# Design review: a minibinder against bovine glycolipid transfer protein

The starting design was a 63-residue, three-helix minibinder that lay against bovine glycolipid transfer protein mainly through its second and third helices. All structures here were predicted, and every binding outcome was computed from them rather than measured.

Target sequence: ALLAEHLLRPLPADKQIETGPFLEAVSHLPPFFDCLGSPVFTPIKADISGNITKIKAVYDTNPTKFRTLQNILEVEKEMYGAEWPKVGATLALMWLKRGLRFIQVFLQSICDGERDENHPNLIRVNATKAYEMALKKYHGWIVQKIFQAALYAAPYKSDFLKALSKGQNVTEEECLEKVRLFLVNYTATIDVIYEMYTRMNAELNYKV

Starting design: GLEAEFQRNLRIFRRLAPPGRRADFKLVAGILRAEFDALNDDERREFLREMRDDLEELARQQQ

Backbone model:
């Protein structure tokens, strides 16, 4: 899948993210994990896809009521009482944002040229940074072992970028420029979602 | 012994895994087995303690 073909919308002035367009745009991201070329990444892909599906299911019950992501949190807080925020689309988006942040940090690190100088065609340093920033805090010991093993199954950077640009006739640098373009609104959107969870006291720190 | 405890912890992990995640169990068990086999006895004791603690927490969260 081509990231630049499915750019997220710029944030509006009020920073309210519309649920429908958001879900449509991020629904193109799970194939990103196919570019990693190993079944070790299938659980992560499934988690992201499953959370998108859960949020979509809630949204479809009343698109007007759930028009923005903030509406989802507000409505579910009222609806679920004490069980909130560990329920519904609020919980699904809580985990989705962490998966999206992993993708964001990983891609940005590659675009910024961060690398292991002794192994410049590996992406372990980039995946490790993304994991530590987005997911590690929420993973118990066993799940952390799975990720550590997955790092060594990651493809060479050159093979990853070729897979990411499959179907395009572009150089690696042209691929990276398309990724940089994608990251502009993507990063801004994720930042707003994280700020919303903090502001609404919706963030949980339990581990899986 | 250490091997018996490893096998017991794997059985507990399998029991805690939701039905839709059983394919993941084989992958996870293989990863854990490979790491465990590469460790010396003191490291294996630490590995098993960490694994047990994690499994106990997972069990608590499912109640």
């Amino acid at each position: 899948a081509l990231l630049a073909e499915h750019l997220l919308r710029p944030l509006p002035a009020d920073k309210q993210i519309e649920t429908g367009p958001f879900l449509e745009a991020v629904s193109h991201l799970p194939p990103f994990f196919d570019c990693l070329g190993s079944p070790v990444f299938t659980p992560i892909k499934a988690d992201i896809s499953g959370n998108i599906t859960k949020i979509k299911a809630v949204y479809d019950t009343n698109p007007t009521k759930f028009r923005t992501l903030q509406n989802i949190l507000e409505v579910e807080k009222e609806m679920y009482g004490a069980e909130w925020p560990k329920v519904g689309a609020t919980l699904a988006l809580m985990w989705l944002k962490r998966g999206l942040r992993f993708i964001q940090v990983f891609l940005q690190s590659i675009c910024d040229g961060e690398r292991d100088e002794n192994h410049p065609n590996l992406i372990r340093v980039n995946a490790t940074k993304a994991y530590e920033m987005a997911l590690k805090k929420y993973h118990g010991w066993i799940v952390q072992k799975i990720f550590q093993a997955a790092l060594y199954a990651a493809p060479y950077k050159s093979d990853f970028l070729k897979a990411l640009s499959k179907g395009q006739n572009v150089t690696e640098e042209e691929c990276l420029e398309k990724v940089r373009l994608f990251l502009v609104n993507y990063t801004a959107t994720i930042d707003v979602i994280y700020e919303m969870y903090t502001r609404m006291n919706a963030e949980l720190n339990y581990k899986v | 012994g250490l091997e018996a405890e490893f096998q017991r912890n794997l059985r507990i992990f399998r029991r805690l895994a939701p039905p839709g995640r059983r394919a993941d169990f084989k992958l996870v068990a293989g990863i854990l087995r490979a790491e465990f086999d590469a460790l010396n006895d003191d490291e294996r004791r630490e590995f098993l303690r960490e694994m047990r603690d994690d499994l106990e927490e997972l069990a608590r969260q499912q109640q």

Target residues are always marked as such below; all others belong to the binder. Helix 2 ran across target V40, P43, K145, I146 and A149. Helix 3 gathered around target W141 and I142 and reached target K207 and V208 at the chain's end. Helix 1 added F13, against target I142.

## The face around target W141 and K145

Step 1 was E35→Q, at a glutamate that lay against target K145 and formed a salt bridge with it. For this variant, predicted binding deteriorated sharply, and the start remained the parent. No reliable pose emerged. Losing the charge pair may have mattered, at least with the rest of this sequence unchanged.

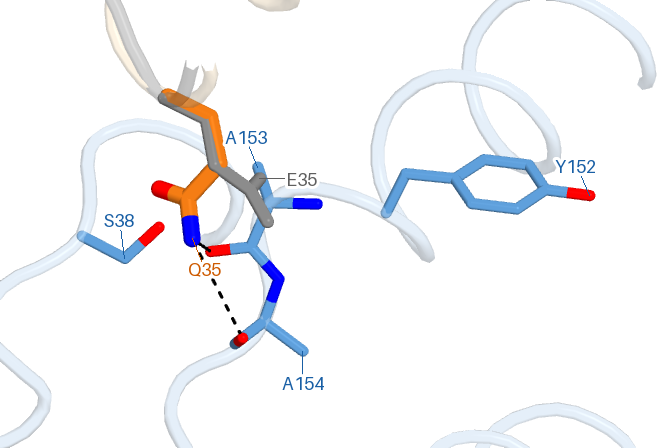
E35→Q near target S38, Y152, A153 and A154, with the old binder laid onto the new pose, the old side chain gray, the new one orange and target residues blue. Each close-up shows one of several predicted models, with close polar atoms joined by dashes; only those that persist from model to model count as bonds in the text.

Step 2, F47→Y/D54→N, changed two neighbors of target W141. D54 also touched target G140 and I142 and hydrogen-bonded to the backbone of target W141 and I142. With these swaps, predicted affinity stayed about where it was, and the parent was kept. The pose shifted: Y47 grazed target K145, and N54 touched target W141 without the hydrogen bonds. New packing by F13, D24 and F25 may have offset contacts lost along helix 2.

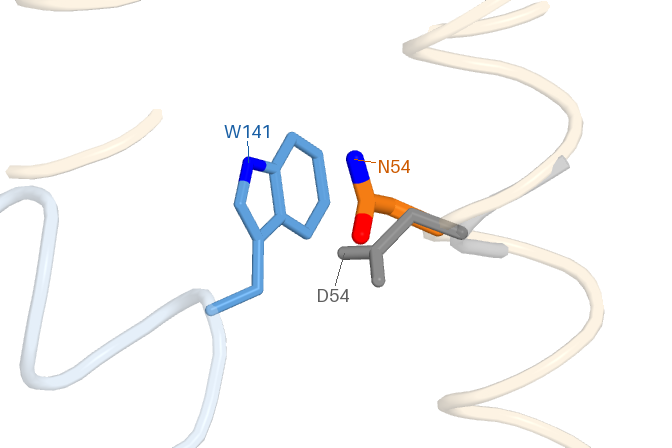
D54→N beside target W141, with the old binder laid onto the new pose.

Step 3 was L27→I/E35→Q/E50→R/D54→N. L27 had rested on target V40, E35 on target K145, and E50 and D54 on target W141. The variant was predicted to engage the target far less strongly than the parent did and was dropped. It could not be placed with confidence. Removing three acidic side chains may have hurt, though E35→Q alone had already caused a large loss.

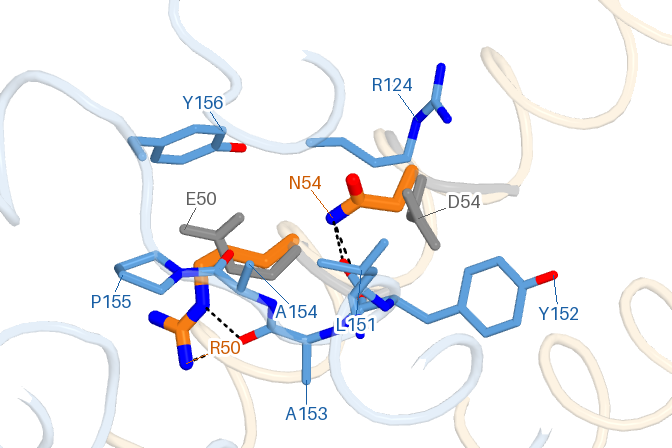
D54→N and E50→R near target R124 and L151 through Y156, with the old binder laid onto the new pose.

Step 4, I31→E/F47→I/M51→Y/L58→F, altered the nonpolar face: I31 had met target A149, F47 and M51 target W141, and L58 target V208. Modelled binding deteriorated greatly, so the parent stood. There was no dependable pose to inspect. A charge at the hydrophobic position 31 was a plausible cause, but was not tested separately.

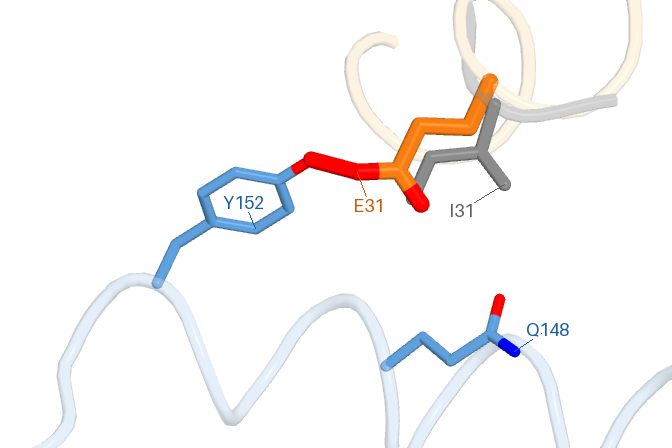
I31→E near target Q148 and Y152, with the old binder laid onto the new pose.

Step 5, D54→L, replaced only the aspartate bonded to the backbone of target W141 and I142. Computed affinity fell steeply, and the swap was discarded. The binder's placement became uncertain. Since asparagine had been tolerated in step 2, this site at the start of a target helix probably suited a compact polar group better than a greasy one.

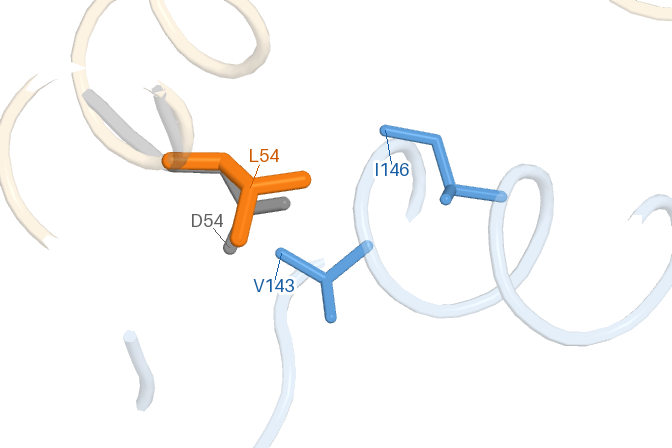
D54→L near target V143 and I146, with the old binder laid onto the new pose.

Step 6 was F13→W/R21→V/F47→V/L58→M. F13, F47 and L58 had contacted target I142, W141 and V208 respectively, while R21 brushed target P43. In the prediction, the variant engaged the target much less strongly than the parent, which was retained. No trustworthy pose resulted. As in step 4, position 47 had lost its ring, but the other swaps could equally have been responsible.

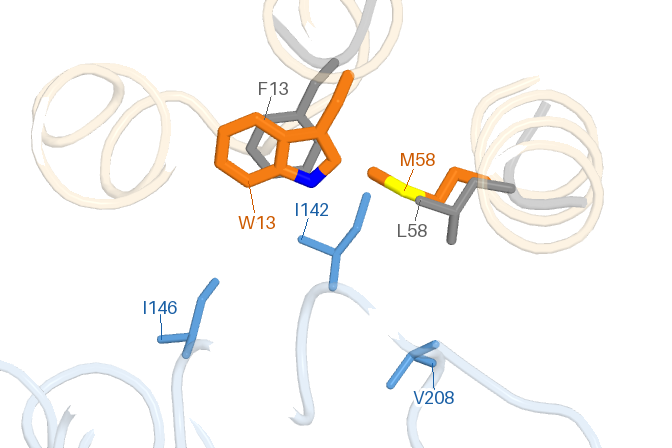
F13→W and L58→M with target I142, I146 and V208.

## The target's tail and the central patch

Step 7, Q61→E, changed a glutamine hydrogen-bonded to the backbone of target K207. Predicted binding deteriorated, and the swap was left behind. E61 formed a salt bridge with target K86 and leaned on target Y206, but the backbone bond vanished and L58 left target V208. The new charge pair apparently did not repay those losses.

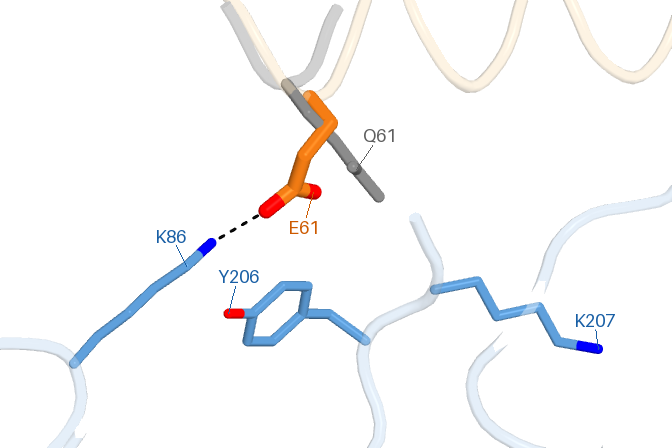
Q61→E with target K86, Y206 and K207.

Step 8 was F13→Y/D24→N/E35→Q/F47→Y, at residues touching target I142, P43, K145 and W141 respectively. With these swaps, predicted affinity rose, and the variant became the parent. Each position kept its partner, Q35 traded the salt bridge for a hydrogen bond to the backbone of target K145, and L32 moved from that lysine to target I142. No single swap could be credited. The contrast with step 1 suggested that the effect of Q35 depended on its surroundings.

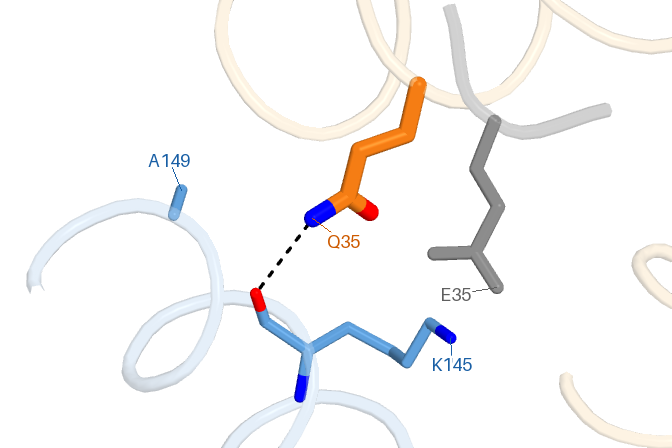
E35→Q with target K145 and A149.

Step 9 was L27→M/I31→L/Y47→W/M51→L. In the new parent, L27 covered target P39, V40 and P43, I31 met target V40, I146 and A149, and Y47 and M51 lay against target W141. The variant was predicted to engage the target far less strongly than the parent and was set aside. W47 and L51 kept their partners, but the pose shifted, M27 had no stable contact, L31 lost target V40 and L55 lost target I142. Side-chain shape probably mattered here, beyond hydrophobicity alone.

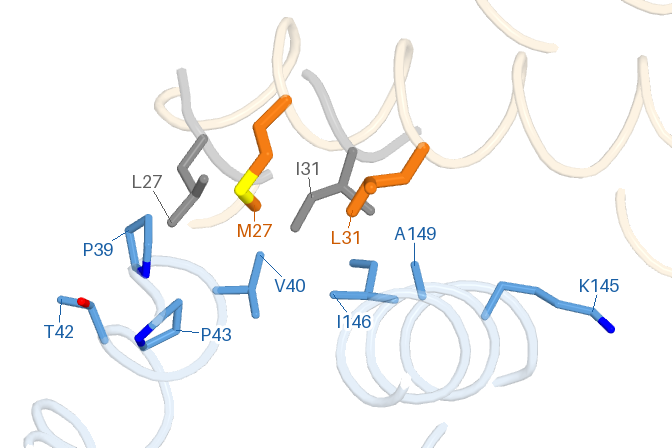
I31→L and L27→M with target P39, V40, P43, I146 and A149.

## Helix 2 and the ridge around target P43

Step 10 was R21→W/E50→I. In this parent, R21 formed a salt bridge with target D47 and touched target V143, while E50 rested on target W141. Computed binding deteriorated slightly, leaving the parent in place. W21 spread over target P43, V143 and I146, and I50 still met target W141. The added packing may not quite have compensated for removing two charged side chains.

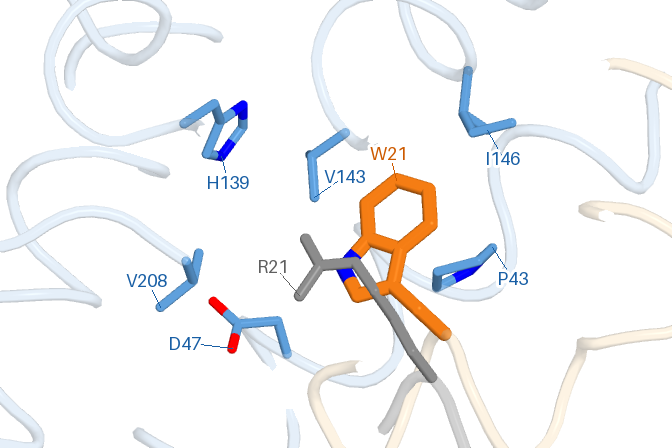
R21→W with target P43, D47, V143 and I146.

Step 11, R21→I/L27→V, changed the same arginine and the leucine over target P39, V40 and P43. Modelled affinity rose, and both swaps were carried forward. I21 settled against target I146, V27 kept only target P39, and P18 reached target V208, although Q61 lost its backbone bond. Smaller branched side chains may have let helix 2 seat more easily, but their separate effects were unknown.

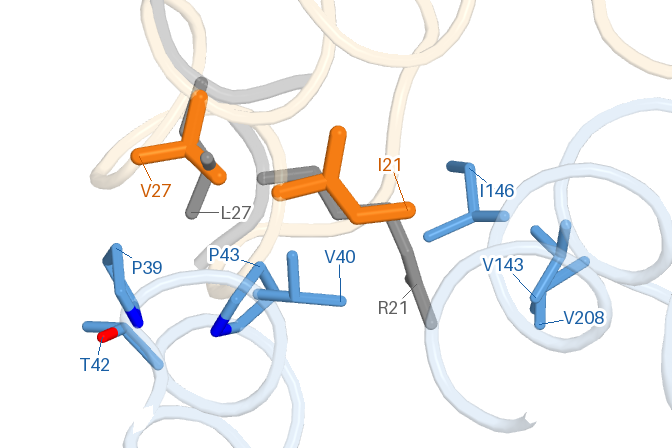
R21→I and L27→V with target P39, V40, P43, V143 and I146.

Step 12, N24→M, replaced an asparagine lying on target T42 and P43. The variant was expected to engage the target about as strongly as the parent did, and N24 stayed. Methionine covered the same residues, while I21 lost target I146. Extra hydrophobic length seemed to offer no net benefit here.

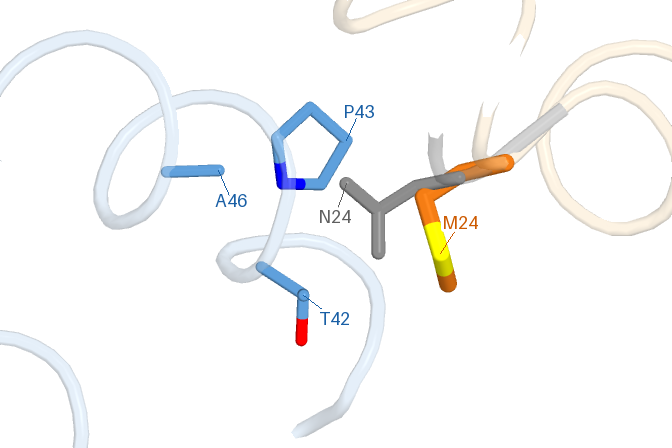
N24→M with target T42, P43 and A46.

Step 13 was V28→I/L55→Y. V28 had touched target P43 and I146, and L55 target I142. Predicted binding persisted essentially unchanged, and neither swap was adopted. I28 kept both partners, Y55 made no lasting contact, and M51 lost target W141. The return of the bond from Q61 to the backbone of target K207 may have balanced those losses.

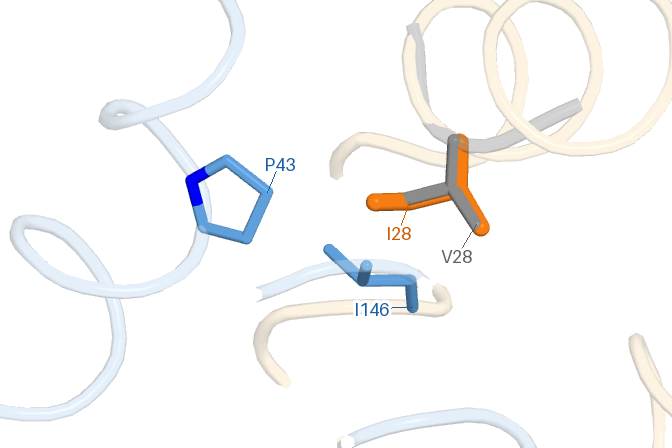
V28→I with target P43 and I146.

Step 14, G20→A, added a methyl group where glycine had only skimmed target P43, A46 and D47. With this swap, computed affinity rose, and the variant became the parent. A20 packed against target A46 and D47, and Q61 regained its bond to target K207. The methyl probably filled a small gap, and alanine may also have steadied the start of helix 2.

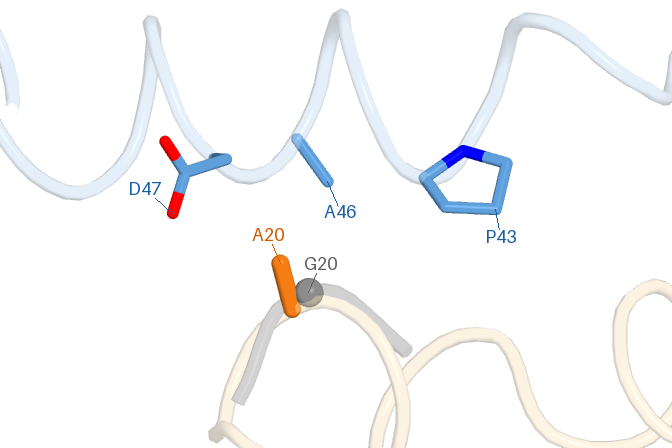
G20→A with target P43, A46 and D47.

## Contacts at target A46 and W141

Step 15 was A20→G/D54→N. A20 had sat on target A46 and D47, and D54 had bonded to the backbone of target W141 and I142. The variant was predicted to engage the target slightly less strongly than the parent and was not kept. G20 again made only glancing contact, whereas N54 preserved the aspartate's packing and hydrogen bonds. Given step 14, the missing methyl was the likelier cause.

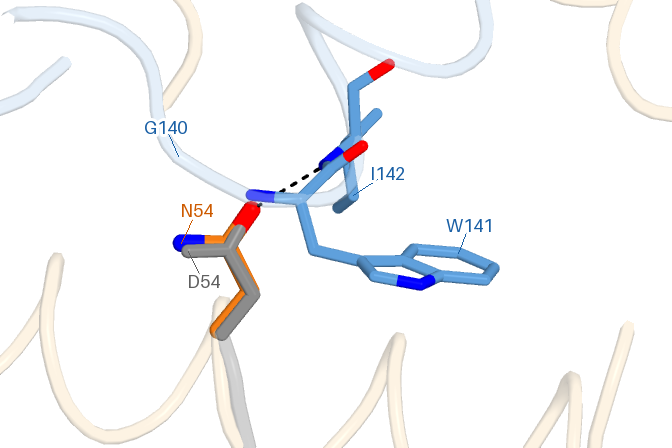
D54→N with target G140, W141 and I142.

Step 16, Y47→F, removed the hydroxyl from the ring resting on target W141. Modelled binding persisted at about the same level, and the parent kept its tyrosine. F47 made the same contact, suggesting that the hydroxyl contributed little.

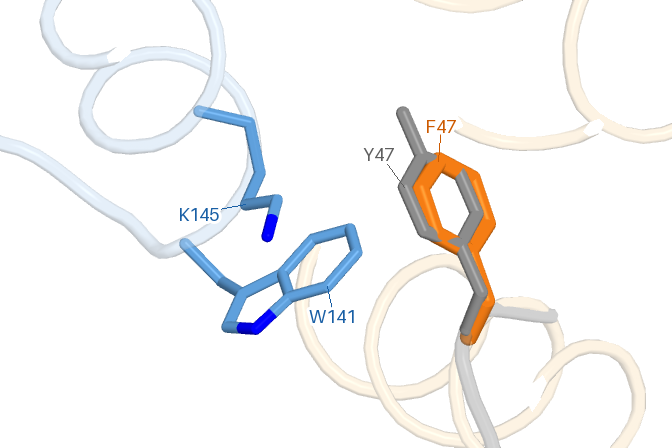
Y47→F with target W141 and K145.

## The interface as a whole

The best design was the step 14 variant, predicted to bind far more strongly than the start. It carried F13→Y/G20→A/R21→I/D24→N/L27→V/E35→Q/F47→Y.

Final design: GLEAEFQRNLRIYRRLAPPAIRANFKVVAGILRAQFDALNDDERREYLREMRDDLEELARQQQ

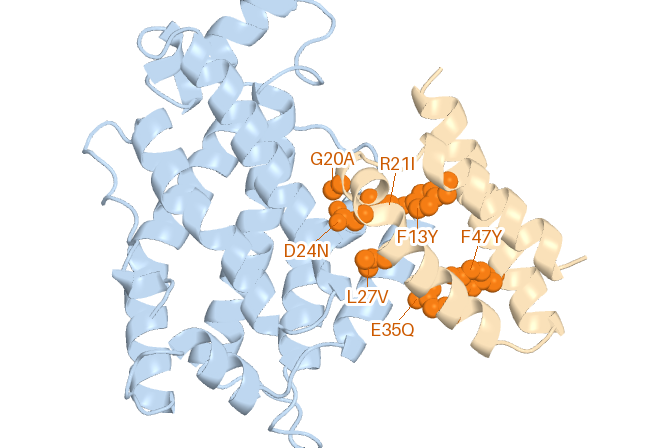
The whole final complex, with the target pale blue, the binder pale orange and side chains that differ from the start as orange spheres.

The predictions favored a hydrophobic cradle for target W141 and I142, built from Y13, L32, M51, L55 and either tyrosine or phenylalanine at 47. Beside it, they favored a compact polar residue at 54, aspartate or probably asparagine, able to bond to the target backbone. Q35 and Q61 supplied further backbone bonds, though Q35 was favored only alongside its step 8 companions. Along helix 2, modest side chains fared best: alanine at 20, I21 together with V27, and V28 and I31 against target I146. Position 24 accepted asparagine or methionine.

The predictions argued against leucine at 54, glutamate at 61 and glycine at 20. They also disfavored reshaping several hydrophobic contacts at once in combinations that put isoleucine, valine or tryptophan at 47, although those losses could not be assigned to any one swap.